# Nanobody design against a NIPSNAP family protein

The target is a NIPSNAP family protein from Gluconacetobacter, possibly a single domain of it.

Target sequence: MISEERKYRLVPGSMAEFISLYKAEGYPIISRYATLVGCWTHESGVLNTISFIWSYDSFVERDRQRQLLAANPQWQDFNRKIIGFITFQESIFLKSISLS

Starting nanobody, numbered sequentially along the chain: QVQLVESGGGLVQAGDSLRLSCAASGRTDILFSMAWFRQAPGKEREFVAAILLINGSTYYADSVRGRFTISKDNAKNTVNLRMNSLKSEDTAIYYCAASLDFFFGDNHPPNRIDYWGQGTQVTVSS

A model of the two together, with the target as the first chain:
Amino acid sequence: MISEERKYRLVPGSMAEFISLYKAEGYPIISRYATLVGCWTHESGVLNTISFIWSYDSFVERDRQRQLLAANPQWQDFNRKIIGFITFQESIFLKSISLS
Amino acid sequence: QVQLVESGGGLVQAGDSLRLSCAASGRTDILFSMAWFRQAPGKEREFVAAILLINGSTYYADSVRGRFTISKDNAKNTVNLRMNSLKSEDTAIYYCAASLDFFFGDNHPPNRIDYWGQGTQVTVSS
């Protein structure tokens, strides 16, 4: 299992509208291709920032699901709506470790 | 599958202009961004320029801003890099890159790129 943190820095003042669009349109689409671990707004550090963590069974499965998602016309239309909010995006891969 | 083929490299003199082209083929409908990277001998591959395919927004490394222009030709599925006022330090292999994600300038390291071309050599003599 792998996780991917996707961090978005937004145009100041756009967080509420971004979340509303993502909740109404983005999440119903992407959730068919990936499992949401969680979603957080950043309350300190670099402001106007939101993080999503998604999980996949493997890197191979993630690559397959990303290609299917990218080909989904509704996902493409959603991205046209949100691209103007985003000033920076970062993706970080995370691997689970056991502490027990 | 997406394939990227670069063309337009060559040997030029300092101060000259050169135009690189990258032709994308295959499943190009899934691409959100295209970019140029370059690698000088003994150096790491570095970002040069990017374009977001859905809205045409462009991003440039500081070292090339004002001299290089990235553009797209939607009819030909090509992305071009016009390089003006070339300097000897621009000598490198130039790689076309494409991503299934948005590429917001030099904050995306090379390992976040989904597709690479084979590269085209640009040599700037003084």
């Amino acid at each position: 299992m792998i996780s991917e943190e996707r961090k978005y820095r937004l145009v100041p003042g756009s967080m509420a509208e971004f979340i509303s669009l993502y909740k109404a349109e983005g999440y119903p689409i992407i959730s068919r291709y990936a499992t949401l671990v969680g979603c957080w707004t950043h309350e300190s550090g670099v402001l106007n920032t939101i993080s999503f963590i998604w999980s996949y069974d493997s890197f191979v499965e993630r690559d397959r699901q990303r290609q299917l998602l990218a080909a989904n016309p509704q996902w493409q239309d959603f991205n046209r709506k949100i691209i103007g909010f985003i000033t920076f995006q970062e993706s970080i891969f995370l691997k689970s470790i056991s502490l027990s | 599958q997406v394939q990227l083929v670069e063309s337009g490299g060559g040997l030029v003199q300092a101060g000259d202009s050169l135009r690189l082209s990258c032709a994308a083929s295959g499943r190009t409908d899934i691409l959100f961004s295209m970019a140029w990277f370059r690698q000088a001998p003994g150096k790491e591959r570095e970002f040069v320029a990017a374009i977001l395919l859905i809205n045409g927004s462009t991003y440039y490394a500081d070292s090339v801003r004002g001299r290089f222009t990235i553009s797209k030709d939607n009819a030909k599925n090509t992305v071009n890099l016009r390089m003006n006022s070339l300097k000897s330090e621009d000598t490198a292999i130039y790689y076309c890159a494409a991503s299934l994600d948005f590429f917001f300038g030099d904050n995306h390291p090379p390992n976040r790129i989904d597709y690479w071309g084979q590269g085209t050599q640009v040599t700037v003599s003084s």

All structures and effects on binding described here are computed predictions, not laboratory measurements.

## Design 1: I54F

What does I54F, in CDR2 of the starting nanobody, do to binding?

Prediction: It is disfavored by the calculation, so the starting sequence remains the reference, the best design so far. The phenylalanine lies against target R80 and I83, just as the isoleucine does. Elsewhere, binder F32 gains contact with target I83 and binder F102 with I86, while binder F104 loses F88 and Q89. The larger side chain may shift the nanobody at the expense of CDR3.

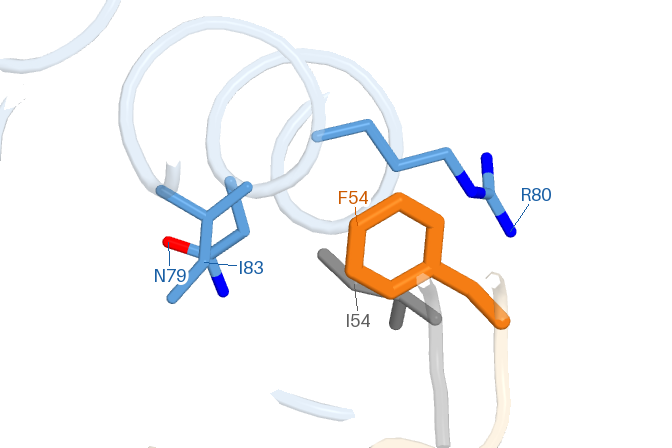
I54F near target N79, R80 and I83, with the old side chain in gray, the new one in orange and target residues in blue. Each close-up shows one of several predicted models, with close polar atoms joined by dashes; the text counts only contacts that most of the models share.

## Design 2: D29P and D101Q

How does the nanobody fare with D29P in CDR1 and D101Q in CDR3?

Prediction: It underperforms badly in silico and cannot be placed reliably on the target. In the reference, D29 only grazes target A70 and Q76, but D101 forms salt bridges with target R6 and R66. Neutral glutamine cannot offset those positive charges, a plausible cause, though proline could also distort CDR1.

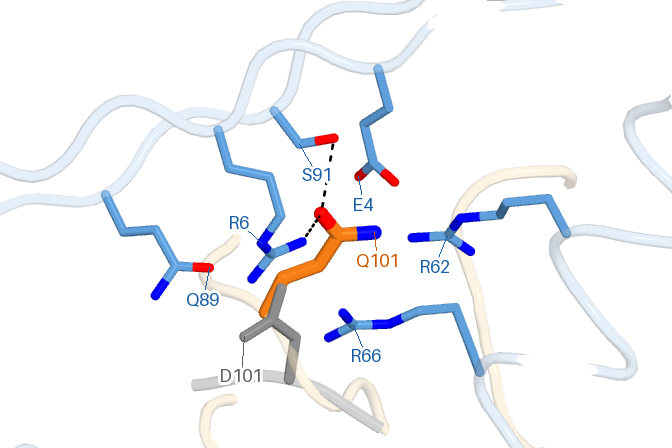
D101Q with nearby target residues, including R6, R62 and R66.

## Design 3: F102S and F104S

What follows from two serine substitutions in CDR3, F102S and F104S?

Prediction: The pair is expected to impair binding and is dropped. F102 rests on target N79 and I83, and F104 spans I83, I86, F88 and Q89. S102 keeps N79 and hydrogen-bonds to it, while S104 hydrogen-bonds to the backbone of I86. These polar links apparently do not repay the lost hydrophobic packing.

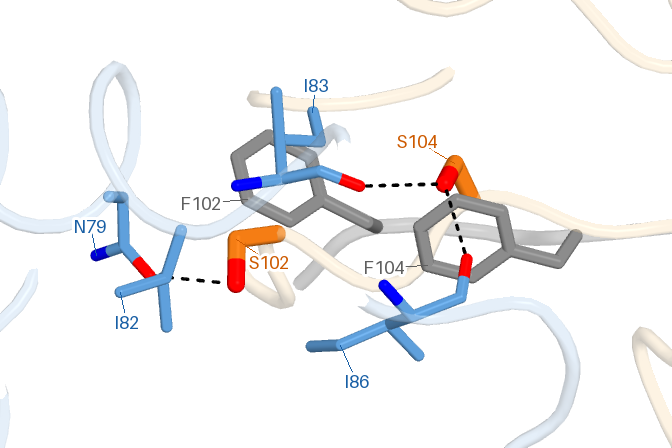
F102S and F104S near target N79, I83 and I86, with the old binder laid onto the new pose.

## Design 4: F32Y and L100F

What is the effect of combining F32Y in CDR1 with L100F in CDR3?

Prediction: This design outperforms the start in silico and becomes the reference. Y32 keeps the phenylalanine's contacts with target A70 and N79 and adds a hydrogen bond to the A70 backbone. F100 reaches target R66 as well as Q67, which the leucine already touches. Both mutations add to existing contacts along a target helix, and either could account for the gain.

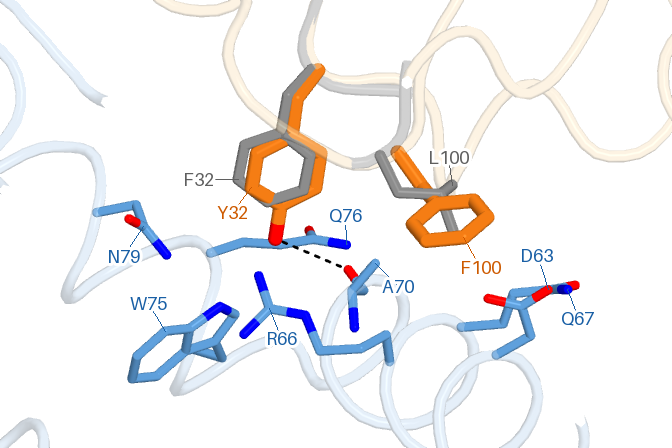
F32Y and L100F with target residues including R66, Q67, A70 and N79.

## Design 5: I54F

What does I54F do with Y32 and F100 in place?

Prediction: Here it is favored by the calculation, and it joins the reference. In this background I54 touches target N79, R80 and I83, whereas F54 lies against Q76 and R80, whose long side chains can support a flat ring. The same mutation is disfavored in design 1, so its value seems to depend on how the other loops seat the nanobody.

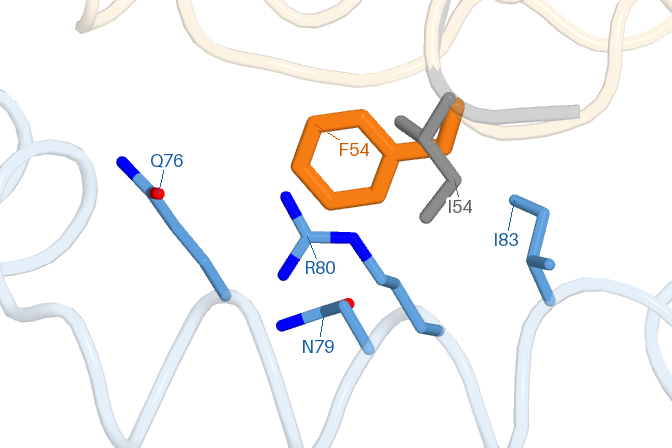
I54F beside target Q76, N79, R80 and I83.

## Design 6: R27F

How does R27F in CDR1 affect the complex?

Prediction: Binding is expected to be severely impaired, and no dependable pose emerges. R27 merely brushes target A71, so its contacts do not explain the loss. Exchanging a charged side chain for a hydrophobic ring might alter the loop's shape. The arginine stays.

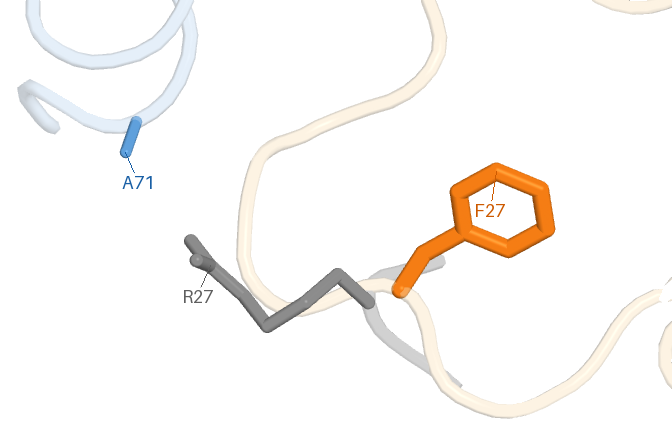
R27F near target A71, with the variant laid onto the earlier design's pose.

## Design 7: F104G

What happens when F104G removes a side chain from CDR3?

Prediction: The calculation strongly disfavors it and leaves the binding position uncertain. The reference's F104 covers target I83, I86, F88 and Q89, a largely hydrophobic patch where a helix leads into a strand. Glycine offers nothing to cover it and may also loosen the loop.

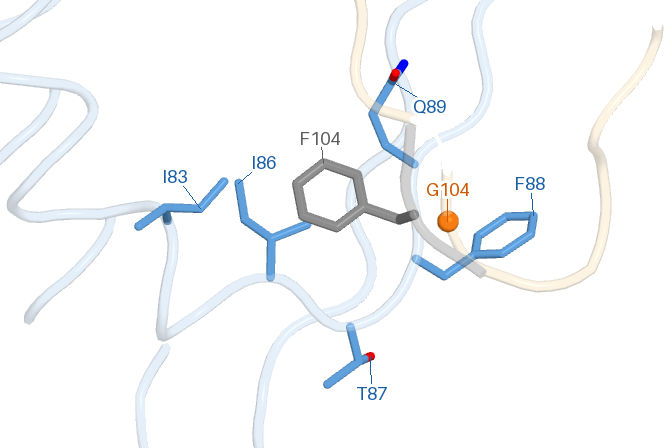
F104G with target I83, I86, T87, F88 and Q89.

## Design 8: D101H and N107L

Where do D101H and N107L, both in CDR3, leave the design?

Prediction: It underperforms by a wide margin in silico, with no trustworthy pose. Histidine lacks the negative charge that pairs D101 with target R6 and R66. Leucine lacks the amide of N107, a residue that touches target F88 and hydrogen-bonds to the Q89 backbone. Either loss could matter, though the result echoes design 2, which also removes the aspartate.

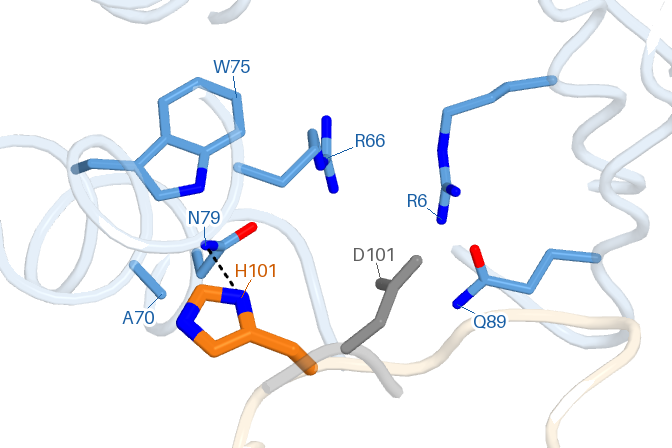
D101H with surrounding target residues, including R6 and R66.

## Design 9: F104G and N107R

How does F104G behave when paired with N107R?

Prediction: The combination is computed to impair binding greatly, and its placement is unresolved. The ring that covers target I83 through Q89 is gone, and a long, positive arginine replaces the asparagine next to F88 and Q89. F104G alone has a similar outcome, so this shows only that N107R does not rescue it.

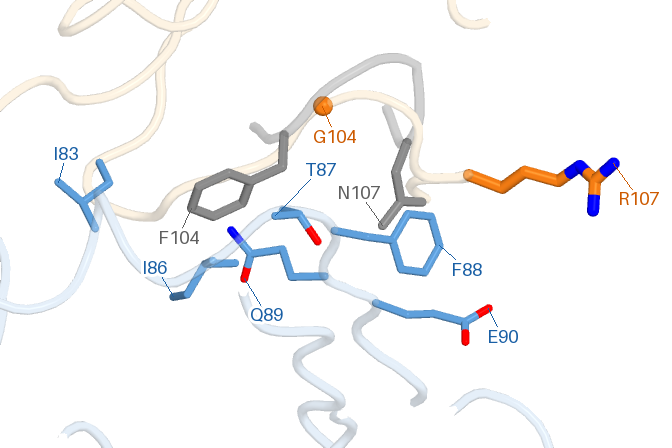
F104G and N107R near target I83, I86, F88 and Q89.

## Design 10: F54L and F100E

What comes of F54L in CDR2 together with F100E in CDR3?

Prediction: They are heavily disfavored by the calculation, which finds no convincing arrangement of the complex. The reference sets F54 against target Q76 and R80, and F100 against R66 and Q67. Both rings disappear at once. Glutamate could in principle pair with R66, but it also puts a negative charge beside binder D101 and near target D63. Neither mutation can be singled out.

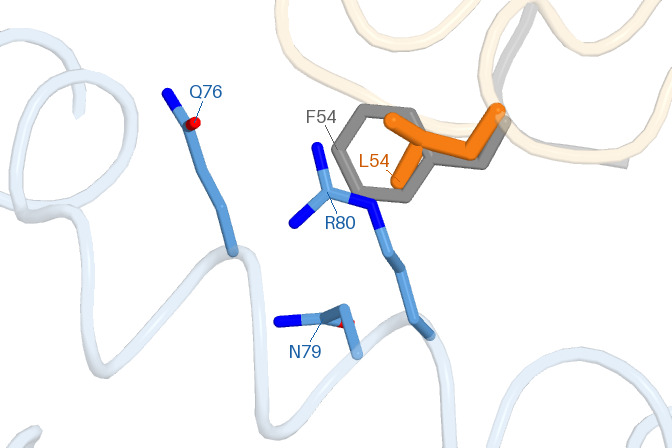
F54L near target Q76, N79 and R80, with the variant laid onto the earlier design's pose.

## Design 11: P109S and N111S

How does CDR3 respond to P109S and N111S?

Prediction: The pair is expected to improve binding, and both serines enter the reference. Neither position touches the target consistently before or after, so contacts do not explain the gain. Serine's greater backbone freedom than proline might let the loop settle better, but the two mutations are not tested separately.

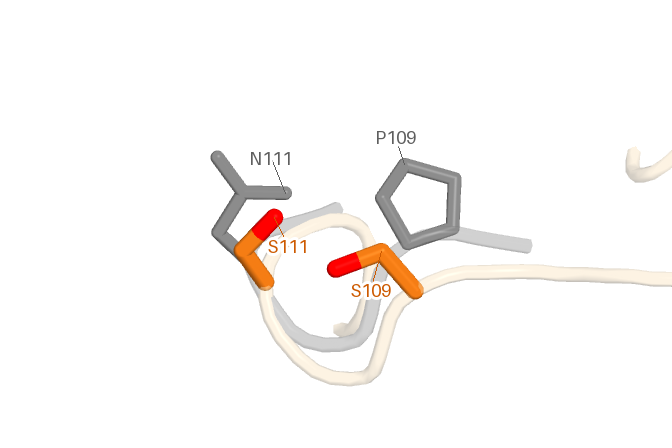
P109S and N111S, with no target residue close enough to be drawn.

## Design 12: L31N

What does L31N in CDR1 mean for binding?

Prediction: The design falls far short of the reference in silico, and its pose is unreliable. L31 has no lasting contact with the target, so any explanation is indirect. The hydrophobic leucine may help position its neighbors, binder I30 and Y32, which do touch the target.

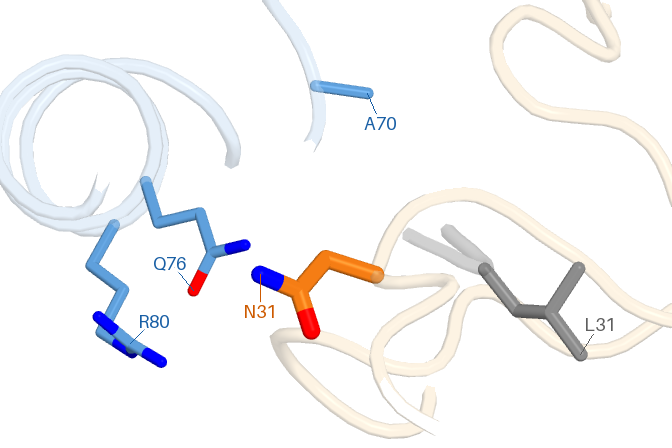
L31N with target A70, Q76 and R80, the variant laid onto the earlier design's pose.

## Design 13: L52Y and F100L

What results from L52Y in CDR2 along with F100L, which restores a starting residue?

Prediction: The calculation disfavors this design sharply. L52 sits against target I83, which the bulkier tyrosine hardly reaches. L100 keeps the ring's contacts with target R66 and Q67 and adds A70. Elsewhere, binder Y32 trades W75 and Q76 for N79, binder N55 loses I83, and binder R112 gains S91. Poorer coverage of I83 is a possible cause, though F100L may contribute.

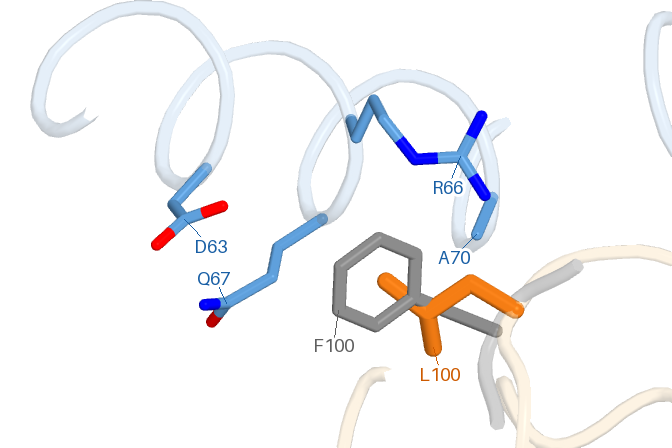
F100L beside target D63, R66, Q67 and A70.

## Design 14: R112L

How does R112L in CDR3 compare with the reference?

Prediction: It is expected to impair binding and is not kept. R112 hydrogen-bonds to target Q89. Leucine's side chain cannot, and it rests on S91 instead, while binder Y32 picks up target N79. This polar stretch of strand appears to suit a hydrogen-bond donor better than a hydrophobic group.

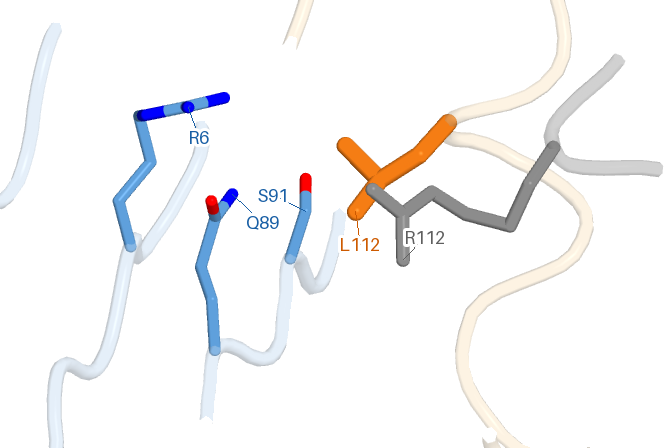
R112L near target R6, Q89 and S91.

## Design 15: L31N and R112L

What happens when L31N and R112L are made together?

Prediction: They underperform greatly in silico. N31, like the leucine, makes no regular target contact. L112 lies against target Q89, E90 and S91 but lacks the arginine's hydrogen bond. Binder F100 gains A70, N107 gains F88, and the F102 backbone hydrogen-bonds to Q89. Binder D114 also moves away from the like-charged target D63. However, binder N55 loses I83 and F104 loses F88. The drop exceeds that of R112L alone, consistent with a substantial cost from L31N.

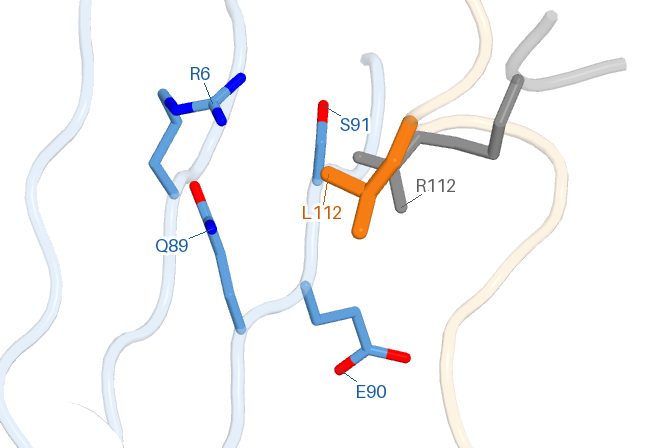
R112L with target R6, Q89, E90 and S91.

## Design 16: F104A

What is the outcome of F104A in CDR3?

Prediction: Binding is computed to be much impaired. Alanine retains target F88 but loses I83, I86 and Q89. Binder N55 also loses I83, and binder R112 exchanges its Q89 hydrogen bond for contact with S91. Together with the serine and glycine designs, this suggests that the patch needs a large side chain.

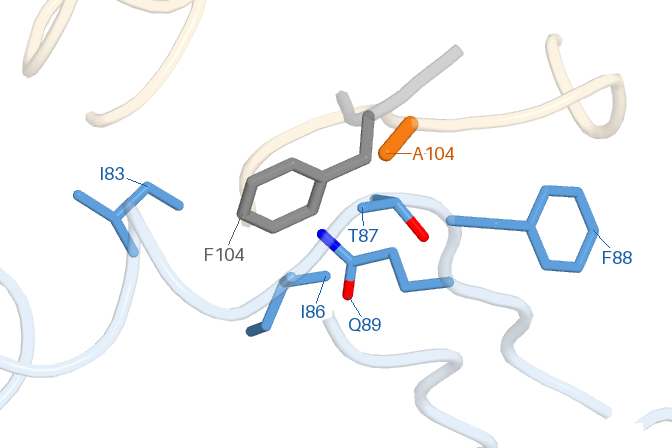
F104A with target I83, I86, T87, F88 and Q89.

## The overall best design

Design 11 is the best, carrying F32Y, I54F, L100F, P109S and N111S. It far outperforms the starting nanobody in silico, and its interface is modelled with confidence.

Final sequence: QVQLVESGGGLVQAGDSLRLSCAASGRTDILYSMAWFRQAPGKEREFVAAILLFNGSTYYADSVRGRFTISKDNAKNTVNLRMNSLKSEDTAIYYCAASFDFFFGDNHSPSRIDYWGQGTQVTVSS

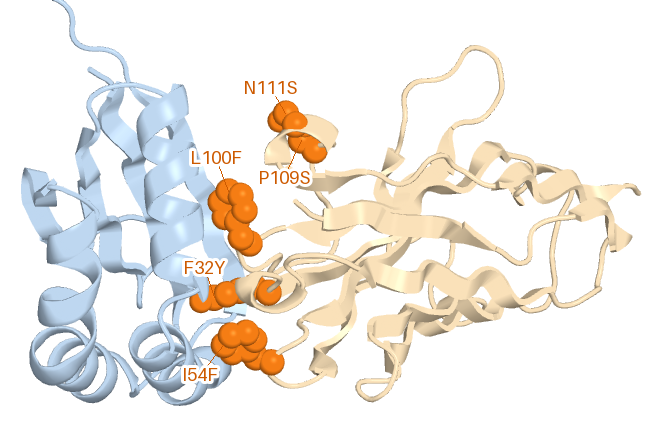
The final complex, with the target in pale blue, the binder in pale orange and side chains that differ from the start as orange spheres.

## What does this target want from a binder?

The predictions favor hydrophobic cover for the target patch formed by I83, I86 and F88. Binder F104 spans it, while L52, N55 and F102 gather around I83. They also favor a negative charge at binder 101, facing target R6 and R66, although D101 is only ever changed alongside another residue.

Along the target's helices, the preferred design uses aromatic side chains. Binder F100 meets R66 and Q67, and Y32 meets A70, W75 and Q76 while hydrogen-bonding to the A70 backbone. F54 meets Q76 and R80, and is favored only with Y32 and F100 present. Binder I30 adds packing on Q67, A70 and A71. On the target's strand, Q89 is better served by the hydrogen bond from binder R112 than by a leucine.

The calculations argue against shrinking F104, removing the charge at 101, or assuming that residues with little target contact are free to change. R27F and L31N carry large predicted costs, whereas the serine pair at 109 and 111 is favored without any steady contact with the target.